Scientist: The target is a DUF3347 domain-containing protein: MKNLLIALSLSGFVYSAYACTNANTQQNITETTIVQAENNPEFADAKINAVYQSYIALKNALVANDNALGTSASKALVVAAKEAGLNLKNLNAVANAKNVDAKRAKFNELSLELVDVFKANKLAKGVVYKQYCPMANSNKGGFWLASEKKVRNPYYGDKMMSCGSVKEEIK

The starting design is an 83-residue minibinder: NPLSPSEEEKEERTRIRNILANEIMALAEIILEIKKKGKSKKAEELTAEISEIILILIEILKEYATEEFVNAAYQQLEDALNA

Here is the predicted structure of the unmutated complex.
């Protein structure tokens, strides 16, 4: 995924206008209806922060339909969870799954476990978005967490990229 | 075990919702496949015809699904049209 890093940034806010590149070339009007502020959530506990970053890498791999990236991201998450002393019941099923759809099959459950973890830990800056698509998982629904308000669906990828909405902001 | 009559009706309504949703998804995938083959007048006409069918299915879906679910179906159509 292109992170729209906006080269516009001059006066020290490149990062909230461009570094974010989060809408790729969109430092402009469509982006300026709302300046998508650079949201870079950081947990005070470094071990929890590593868990979050590895989880986001996994979510992005599912958005991209990239099994190899999904495997490496979920293995990093296994390591980070161990270092943080977390027992994530669905993590090994995701990490050992042979393809993207098999990883997606347990991703909702894994995401919900991590909601509890992130709510129990101090967020030093930024916001974590809890998002939801009701058509995911054979129309049973599916949650995930994201650093960006813009919906990018990990259950469908490009088949239904914008399916979903922000259900909760974890602060 | 057999379901009560009220639970049986709820199960049937959910099954209908899912049939409609799955048809909408299948048709949206066809739009995506058409767009992969490039742009032509025939491709645009077929896309428009399929889009109208999807909109009819969404109107029926409103009877069986929450507003949130219906909005997800609209988002799927919009994604397909903008692909």
């Amino acid at each position: 995924m292109k992170n729209l890093l906006i080269a516009l940034s001059l006066s020290g806010f490149v990062y909230s206008a461009y570094a974010c590149t989060n809408a790729n070339t969109q430092q402009n009007i469509t982006e300026t209806t709302i300046v998508q502020a650079e949201n870079n959530p950081e947990f005070a506990d470094a071990k929890i922060n590593a868990v979050y970053q590895s989880y986001i890498a996994l979510k992005n791999a599912l958005v991209a339909n990239d099994n190899a990236l999904g495997t490496s991201a979920s293995k990093a998450l296994v390591v980070a969870a161990k270092e943080a002393g977390l027992n994530l019941k669905n993590l090994n099923a995701v990490a050992n799954a042979k393809n993207v759809d098999a990883k997606r099959a347990k991703f909702n459950e894994l995401s919900l476990e991590l909601v509890d973890v992130f709510k129990a830990n101090k967020l030093a800056k930024g916001v974590v978005y809890k998002q939801y698509c009701p058509m995911a998982n054979s129309n049973k629904g599916g949650f995930w967490l994201a650093s960006e308000k813009k919906v990018r669906n990990p259950y469908y990828g490009d088949k239904m990229m914008s399916c979903g909405s922000v259900k909760e902001e974890i602060k | 075990n057999p379901l009560s009559p009220s639970e049986e009706e709820k199960e049937e309504r959910t099954r209908i919702r899912n049939i409609l949703a799955n048809e909408i998804m299948a048709l949206a995938e066809i739009i995506l496949e058409i767009k992969k083959k490039g742009k032509s007048k025939k491709a645009e006409e077929l896309t428009a015809e399929i889009s109208e069918i999807i909109l009819i299915l969404i109107e029926i879906l409103k009877e069986y699904a929450t507003e949130e679910f219906v909005n997800a179906a609209y988002q799927q159509l919009e994604d397909a049209l903008n692909a």

How does it sit?

Colleague: Every structure and outcome here is computed, not measured. On binder helix 1, Arg17, Asn18 and Asn22 hydrogen-bond to target Asn139, Met25 rests against target Met135, Tyr156 and Met160, and Glu29 and Leu32 meet target Lys159. On helix 3, Glu68 forms a salt bridge with target Lys167, Phe69 and Ala72 cover target Pro134 and Met135, and Gln75, Gln76 and Asp79 line the target loop from Met160 to Gly164.

Scientist: Could changing binder alanine 21 to methionine and glutamate 29 to leucine boost binding?

Colleague: No, predicted binding drops sharply. Ala21 only grazes target Met135 and Asn139, while Glu29 lies against target Lys159. The mutant has no reliable pose, so crowding by methionine and the loss of a helpful negative charge are only possibilities.

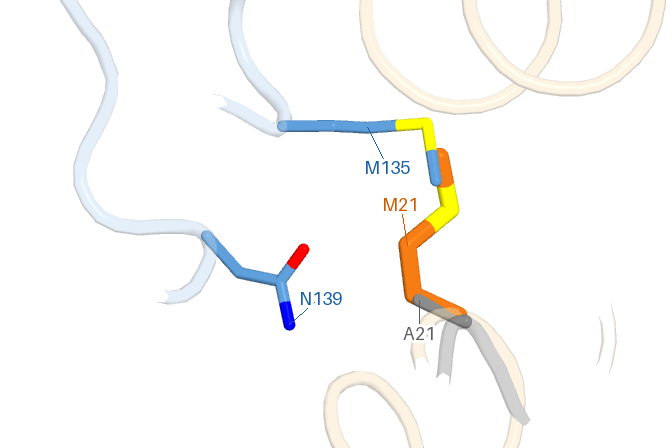
Alanine 21 to methionine is overlaid on the earlier pose, with the old side chain gray, the new one orange, and target Met135 and Asn139 blue. Only one of the repeated predictions is pictured each time, with dashes for its possible hydrogen bonds; the text goes by what most predictions agree on, which may be fewer bonds.

Scientist: What is the verdict on methionine 25 to serine with glutamine 75 to serine: tighter, looser or the same?

Colleague: Much looser, by prediction, with no convincing placement. Serine may be too short to replace either Met25's packing or Gln75's hydrogen bond to the backbone of target Gly164.

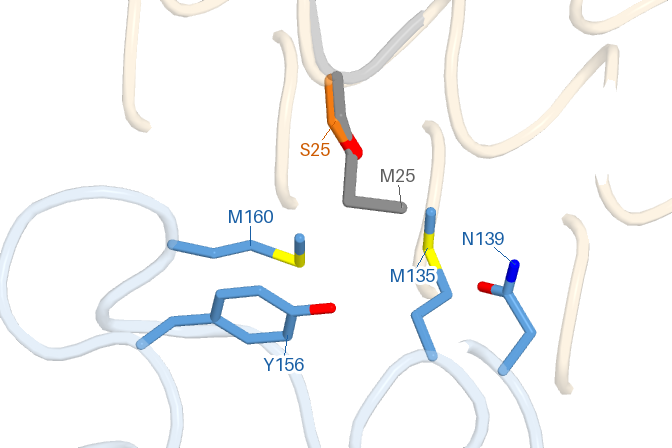
Methionine 25 to serine is overlaid on the earlier pose beside target Met135, Tyr156 and Met160.

Scientist: How would you tag alanine 73 to tyrosine with glutamine 75 to asparagine: better, worse or a tie?

Colleague: Far worse in the predictions, which settle on no pose. Tyrosine adds bulk where Ala73 just brushes target Met135, and the shorter asparagine may not reach target Gly164. Either could be responsible.

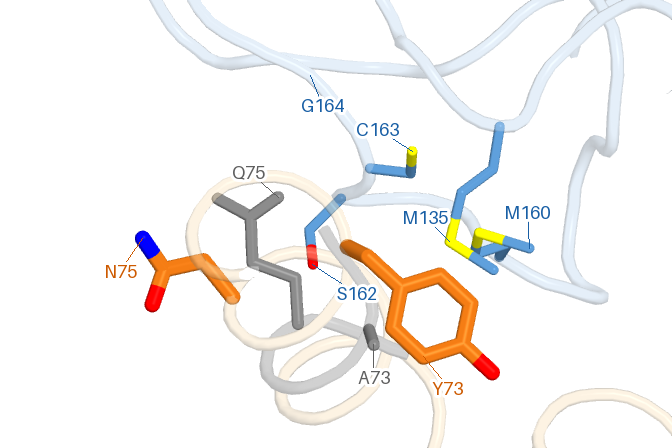
Alanine 73 to tyrosine and glutamine 75 to asparagine are overlaid on the earlier pose near target Met135, Ser162 and Gly164.

Scientist: Does methionine 25 to isoleucine with aspartate 79 to lysine sacrifice binding strength?

Colleague: Yes, predicted strength falls, and the pose is uncertain. Branched isoleucine may fit poorly where flexible Met25 packs, while lysine cannot accept the hydrogen bonds Asp79 makes with target Met161 and Ser162.

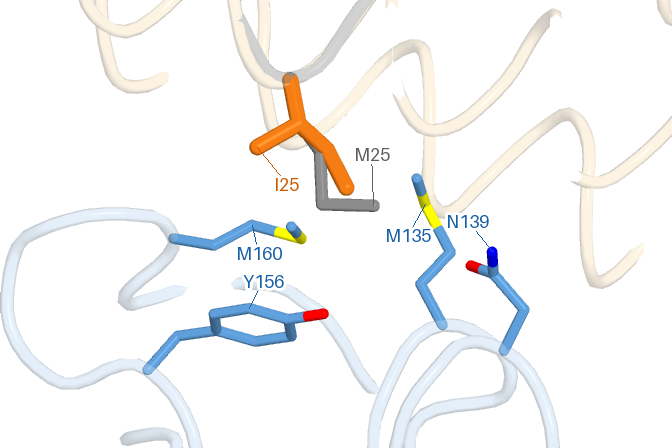
Methionine 25 to isoleucine is overlaid on the earlier pose beside target Met135, Tyr156 and Met160.

Scientist: Is isoleucine 58 to leucine with aspartate 79 to asparagine better, worse or the same as the current lead?

Colleague: About the same, as modelled, so the starting design stays. Neither residue at 58 holds a target contact. Asn79 only skims the loop that Asp79 bonds to, and binder Gln75 stops packing against target Ser162. New contacts might compensate, with binder Ile19 meeting target Leu8 and binder Leu46 meeting target Tyr18.

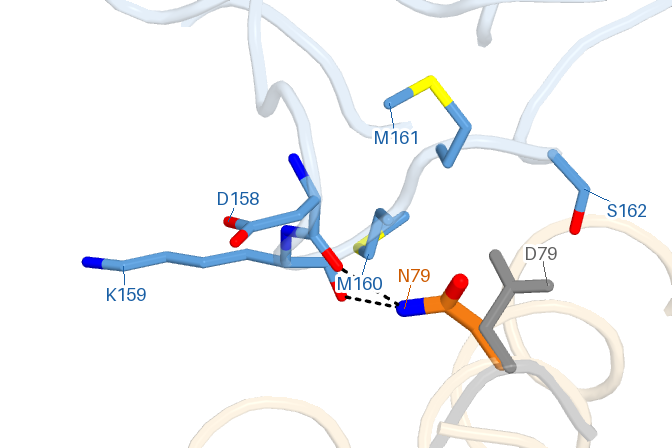
Aspartate 79 to asparagine is shown in the new pose near target Asp158, Lys159, Met161 and Ser162.

Scientist: Could glutamine 76 to methionine boost binding?

Colleague: Yes, predicted binding improves, and this mutant becomes the current lead. Gln76 touches target Met160, whereas Met76 reaches both Met135 and Met160. A nonpolar side chain probably suits those two methionines better than an amide. The gain comes despite binder Asn18 losing its hydrogen bond to target Asn139.

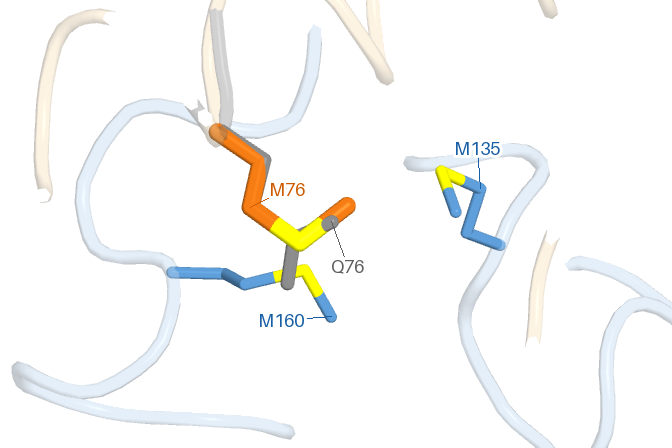
Glutamine 76 to methionine is shown in the new pose with target Met135 and Met160.

Scientist: Your verdict on isoleucine 34 to leucine: tighter, looser or the same?

Colleague: About the same predicted binding. Ile34 has no lasting target contact, and although Leu34 meets target Tyr18, outside the main site, that brings no clear benefit. The substitution is not kept.

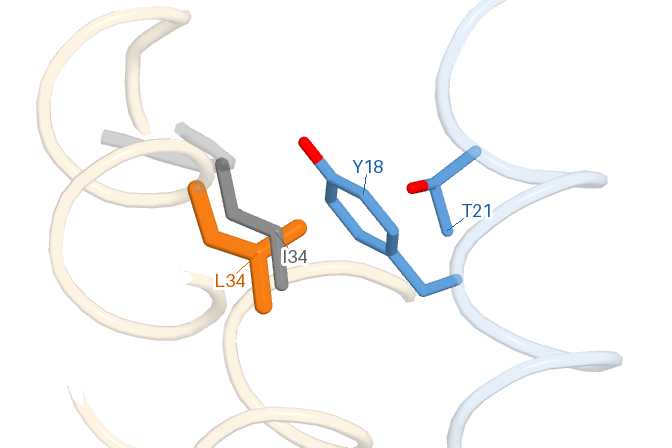
Isoleucine 34 to leucine is shown with target Tyr18 and Thr21.

Scientist: Is alanine 73 to tyrosine alone better, worse or a tie?

Colleague: Far worse, as computed. Alanine's light contact with target Met135 gives way to a complex with no dependable pose. This substitution is damaging by itself, which suggests there is no room for a large ring.

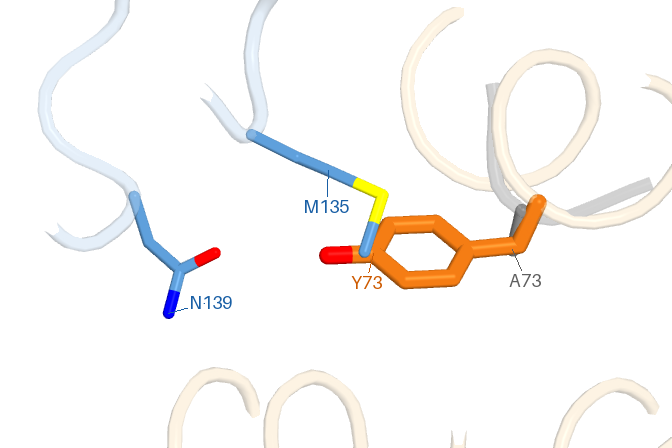
Alanine 73 to tyrosine is overlaid on the earlier pose near target Met135 and Asn139.

Scientist: Does lysine 42 to glutamate with glutamate 68 to proline sacrifice strength?

Colleague: Yes, the expected loss is large. Binder position 42 has no stable target contact either way. Glu68 lies against target Tyr132 and pairs with Lys167, but Pro68 merely grazes target Pro134 and Lys167. Losing the salt bridge is a plausible cause, and proline may also disturb the helix, though neither substitution is isolated.

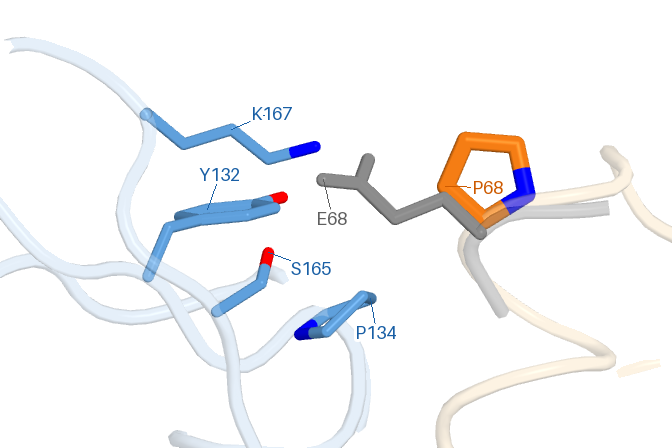
Glutamate 68 to proline is shown with target Tyr132, Pro134 and Lys167.

Scientist: How does lysine 39 to glutamine with phenylalanine 69 to leucine compare with the current lead?

Colleague: It is predicted to be far worse, with no trustworthy placement. Lys39 sits in a binder loop without lasting target contact, while Phe69 covers target Pro134, Met135 and Asn139, making the lost ring the likelier cause.

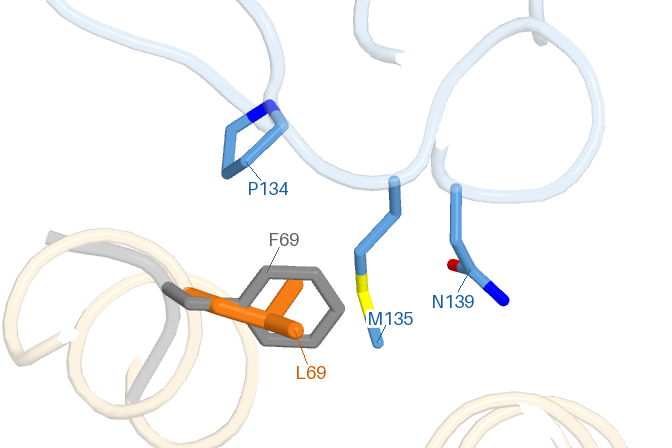
Phenylalanine 69 to leucine is shown with target Pro134, Met135 and Asn139.

Scientist: Could leucine 32 to serine with glutamate 68 to alanine boost binding?

Colleague: No, modelled binding is much weaker and the pose is unresolved. Serine offers target Lys159 less surface than leucine does, and alanine cannot form a salt bridge with target Lys167. Both losses may matter.

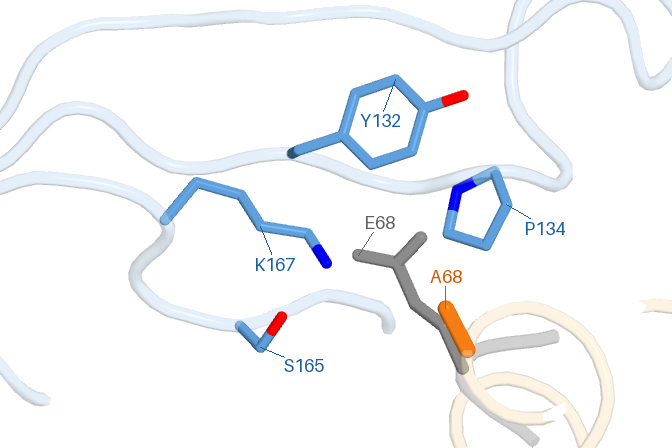
Glutamate 68 to alanine is shown with target Tyr132 and Lys167.

Scientist: And phenylalanine 69 to leucine alone: tighter, looser or the same?

Colleague: Much looser, by prediction, with no reliable pose. Leucine is also hydrophobic, so the patch at target Pro134, Met135 and Asn139 seems to need the ring's broad, flat shape.

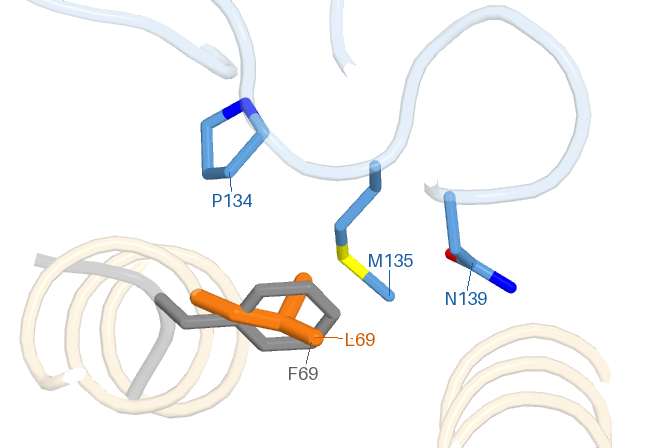
Phenylalanine 69 to leucine is shown beside target Pro134, Met135 and Asn139.

Scientist: How would you tag methionine 25 to arginine with methionine 76 to leucine?

Colleague: Better in the predictions, and both enter the current lead. Arg25 gives up methionine's contacts with target Met135 and Met160, keeps Tyr156 and adds a hydrogen bond to Asn139. Its long stem and polar tip may suit this mixed surface. Leu76 keeps target Met160 but loses Met135. The pose shifts, and binder Gln75 gains a hydrogen bond to the backbone of target Ser162. Neither substitution can take sole credit.

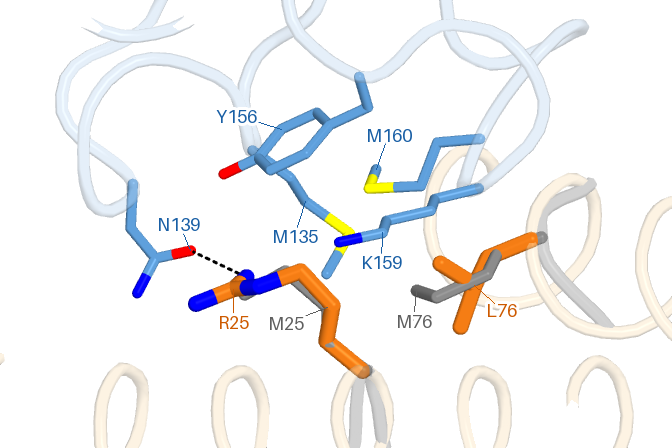
Methionine 25 to arginine and methionine 76 to leucine are shown with target Met135, Asn139, Tyr156 and Met160.

Scientist: Does glutamate 49 to glutamine with phenylalanine 69 to leucine sacrifice strength?

Colleague: Yes, predicted strength falls steeply, and no clear pose emerges. Glu49 has no persistent target contact, so the result fits a continued need for Phe69's ring over target Pro134 and Met135.

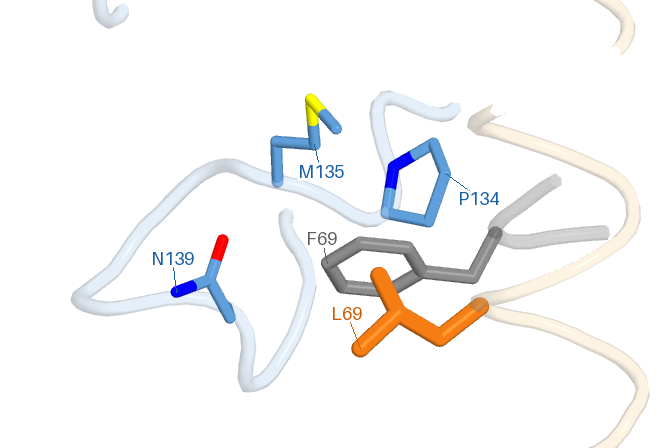
Phenylalanine 69 to leucine is shown near target Pro134, Met135 and Asn139.

Scientist: Is arginine 25 to tyrosine with phenylalanine 69 to leucine better, worse or the same as the current lead?

Colleague: Far worse, as modelled, with its placement uncertain. It removes both the arginine that bonds to target Asn139 and the ring at 69. Since Leu69 is damaging alone, this says little about tyrosine at 25.

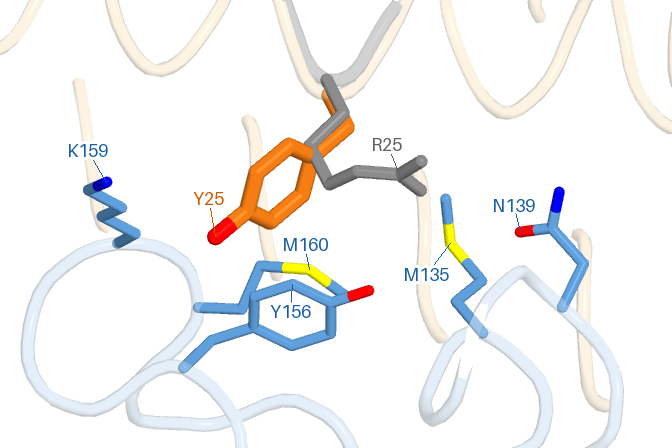
Arginine 25 to tyrosine is overlaid on the earlier pose near target Asn139, Tyr156 and Met160.

Scientist: Could isoleucine 30 to arginine with aspartate 79 to serine boost binding?

Colleague: Yes, binding is expected to improve, and both are kept. Neither residue at 30 holds a target contact. Ser79 gives up aspartate's backbone hydrogen bonds, still bonds to target Ser162 and now touches Met160. The binder shifts, bringing its Ala28 and Glu29 against target Met160 and its Leu76 against target Met135, while its Gln75 loses the backbone bond to target Ser162. The smaller serine may allow closer packing, but Arg30 could contribute too.

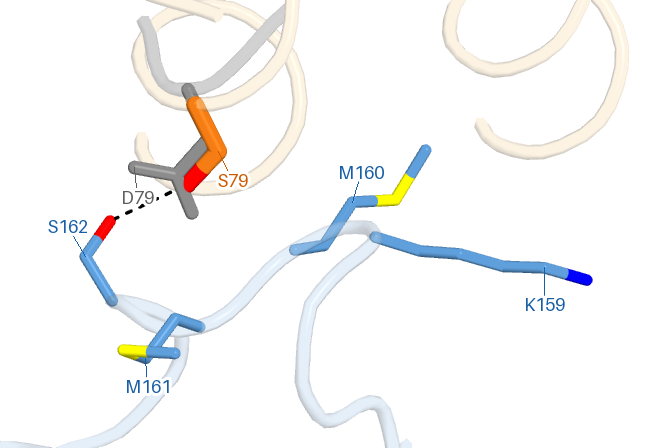
Aspartate 79 to serine is shown in the new pose with target Met160, Met161 and Ser162.

Scientist: Which design is best overall?

Colleague: That mutant, carrying Arg25, Arg30, Leu76 and Ser79. It is predicted to bind far better than the start, with a confidently modelled interface. Its sequence is: NPLSPSEEEKEERTRIRNILANEIRALAERILEIKKKGKSKKAEELTAEISEIILILIEILKEYATEEFVNAAYQLLESALNA

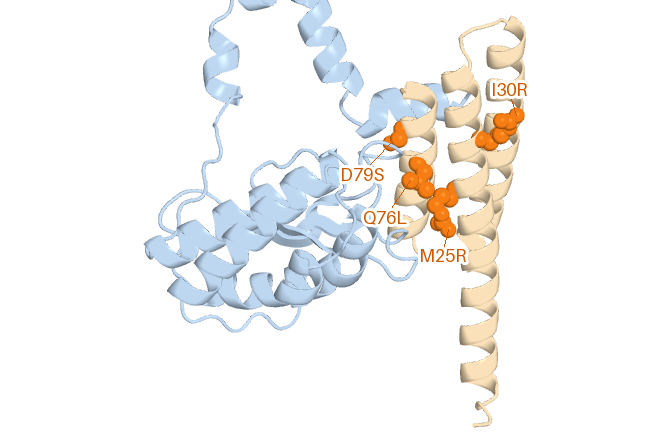
The whole final complex shows the target in pale blue and the binder in pale orange, with side chains that differ from the start as orange spheres.

Scientist: What does this target want from a binder?

Colleague: The predictions favor nonpolar packing over target Pro134, Met135 and Met160. That means the binder's aromatic Phe69, small Ala72 and Ala73, and leucine or methionine at 76, supported by Ala28 and Leu32.

Around that patch they favor polar partners: binder Arg17, Asn18, Asn22 and Arg25 for target Asn139, an acidic Glu68 for target Lys167, and Gln75 and a small Ser79 for target Gly164 and Ser162.

The clearest things to avoid are leucine at binder position 69 and tyrosine at 73. The predictions also disfavor mutants that remove Glu68, shorten Gln75, enlarge Ala21, or put serine or isoleucine at 25 or lysine at 79, though those warnings rest on paired substitutions.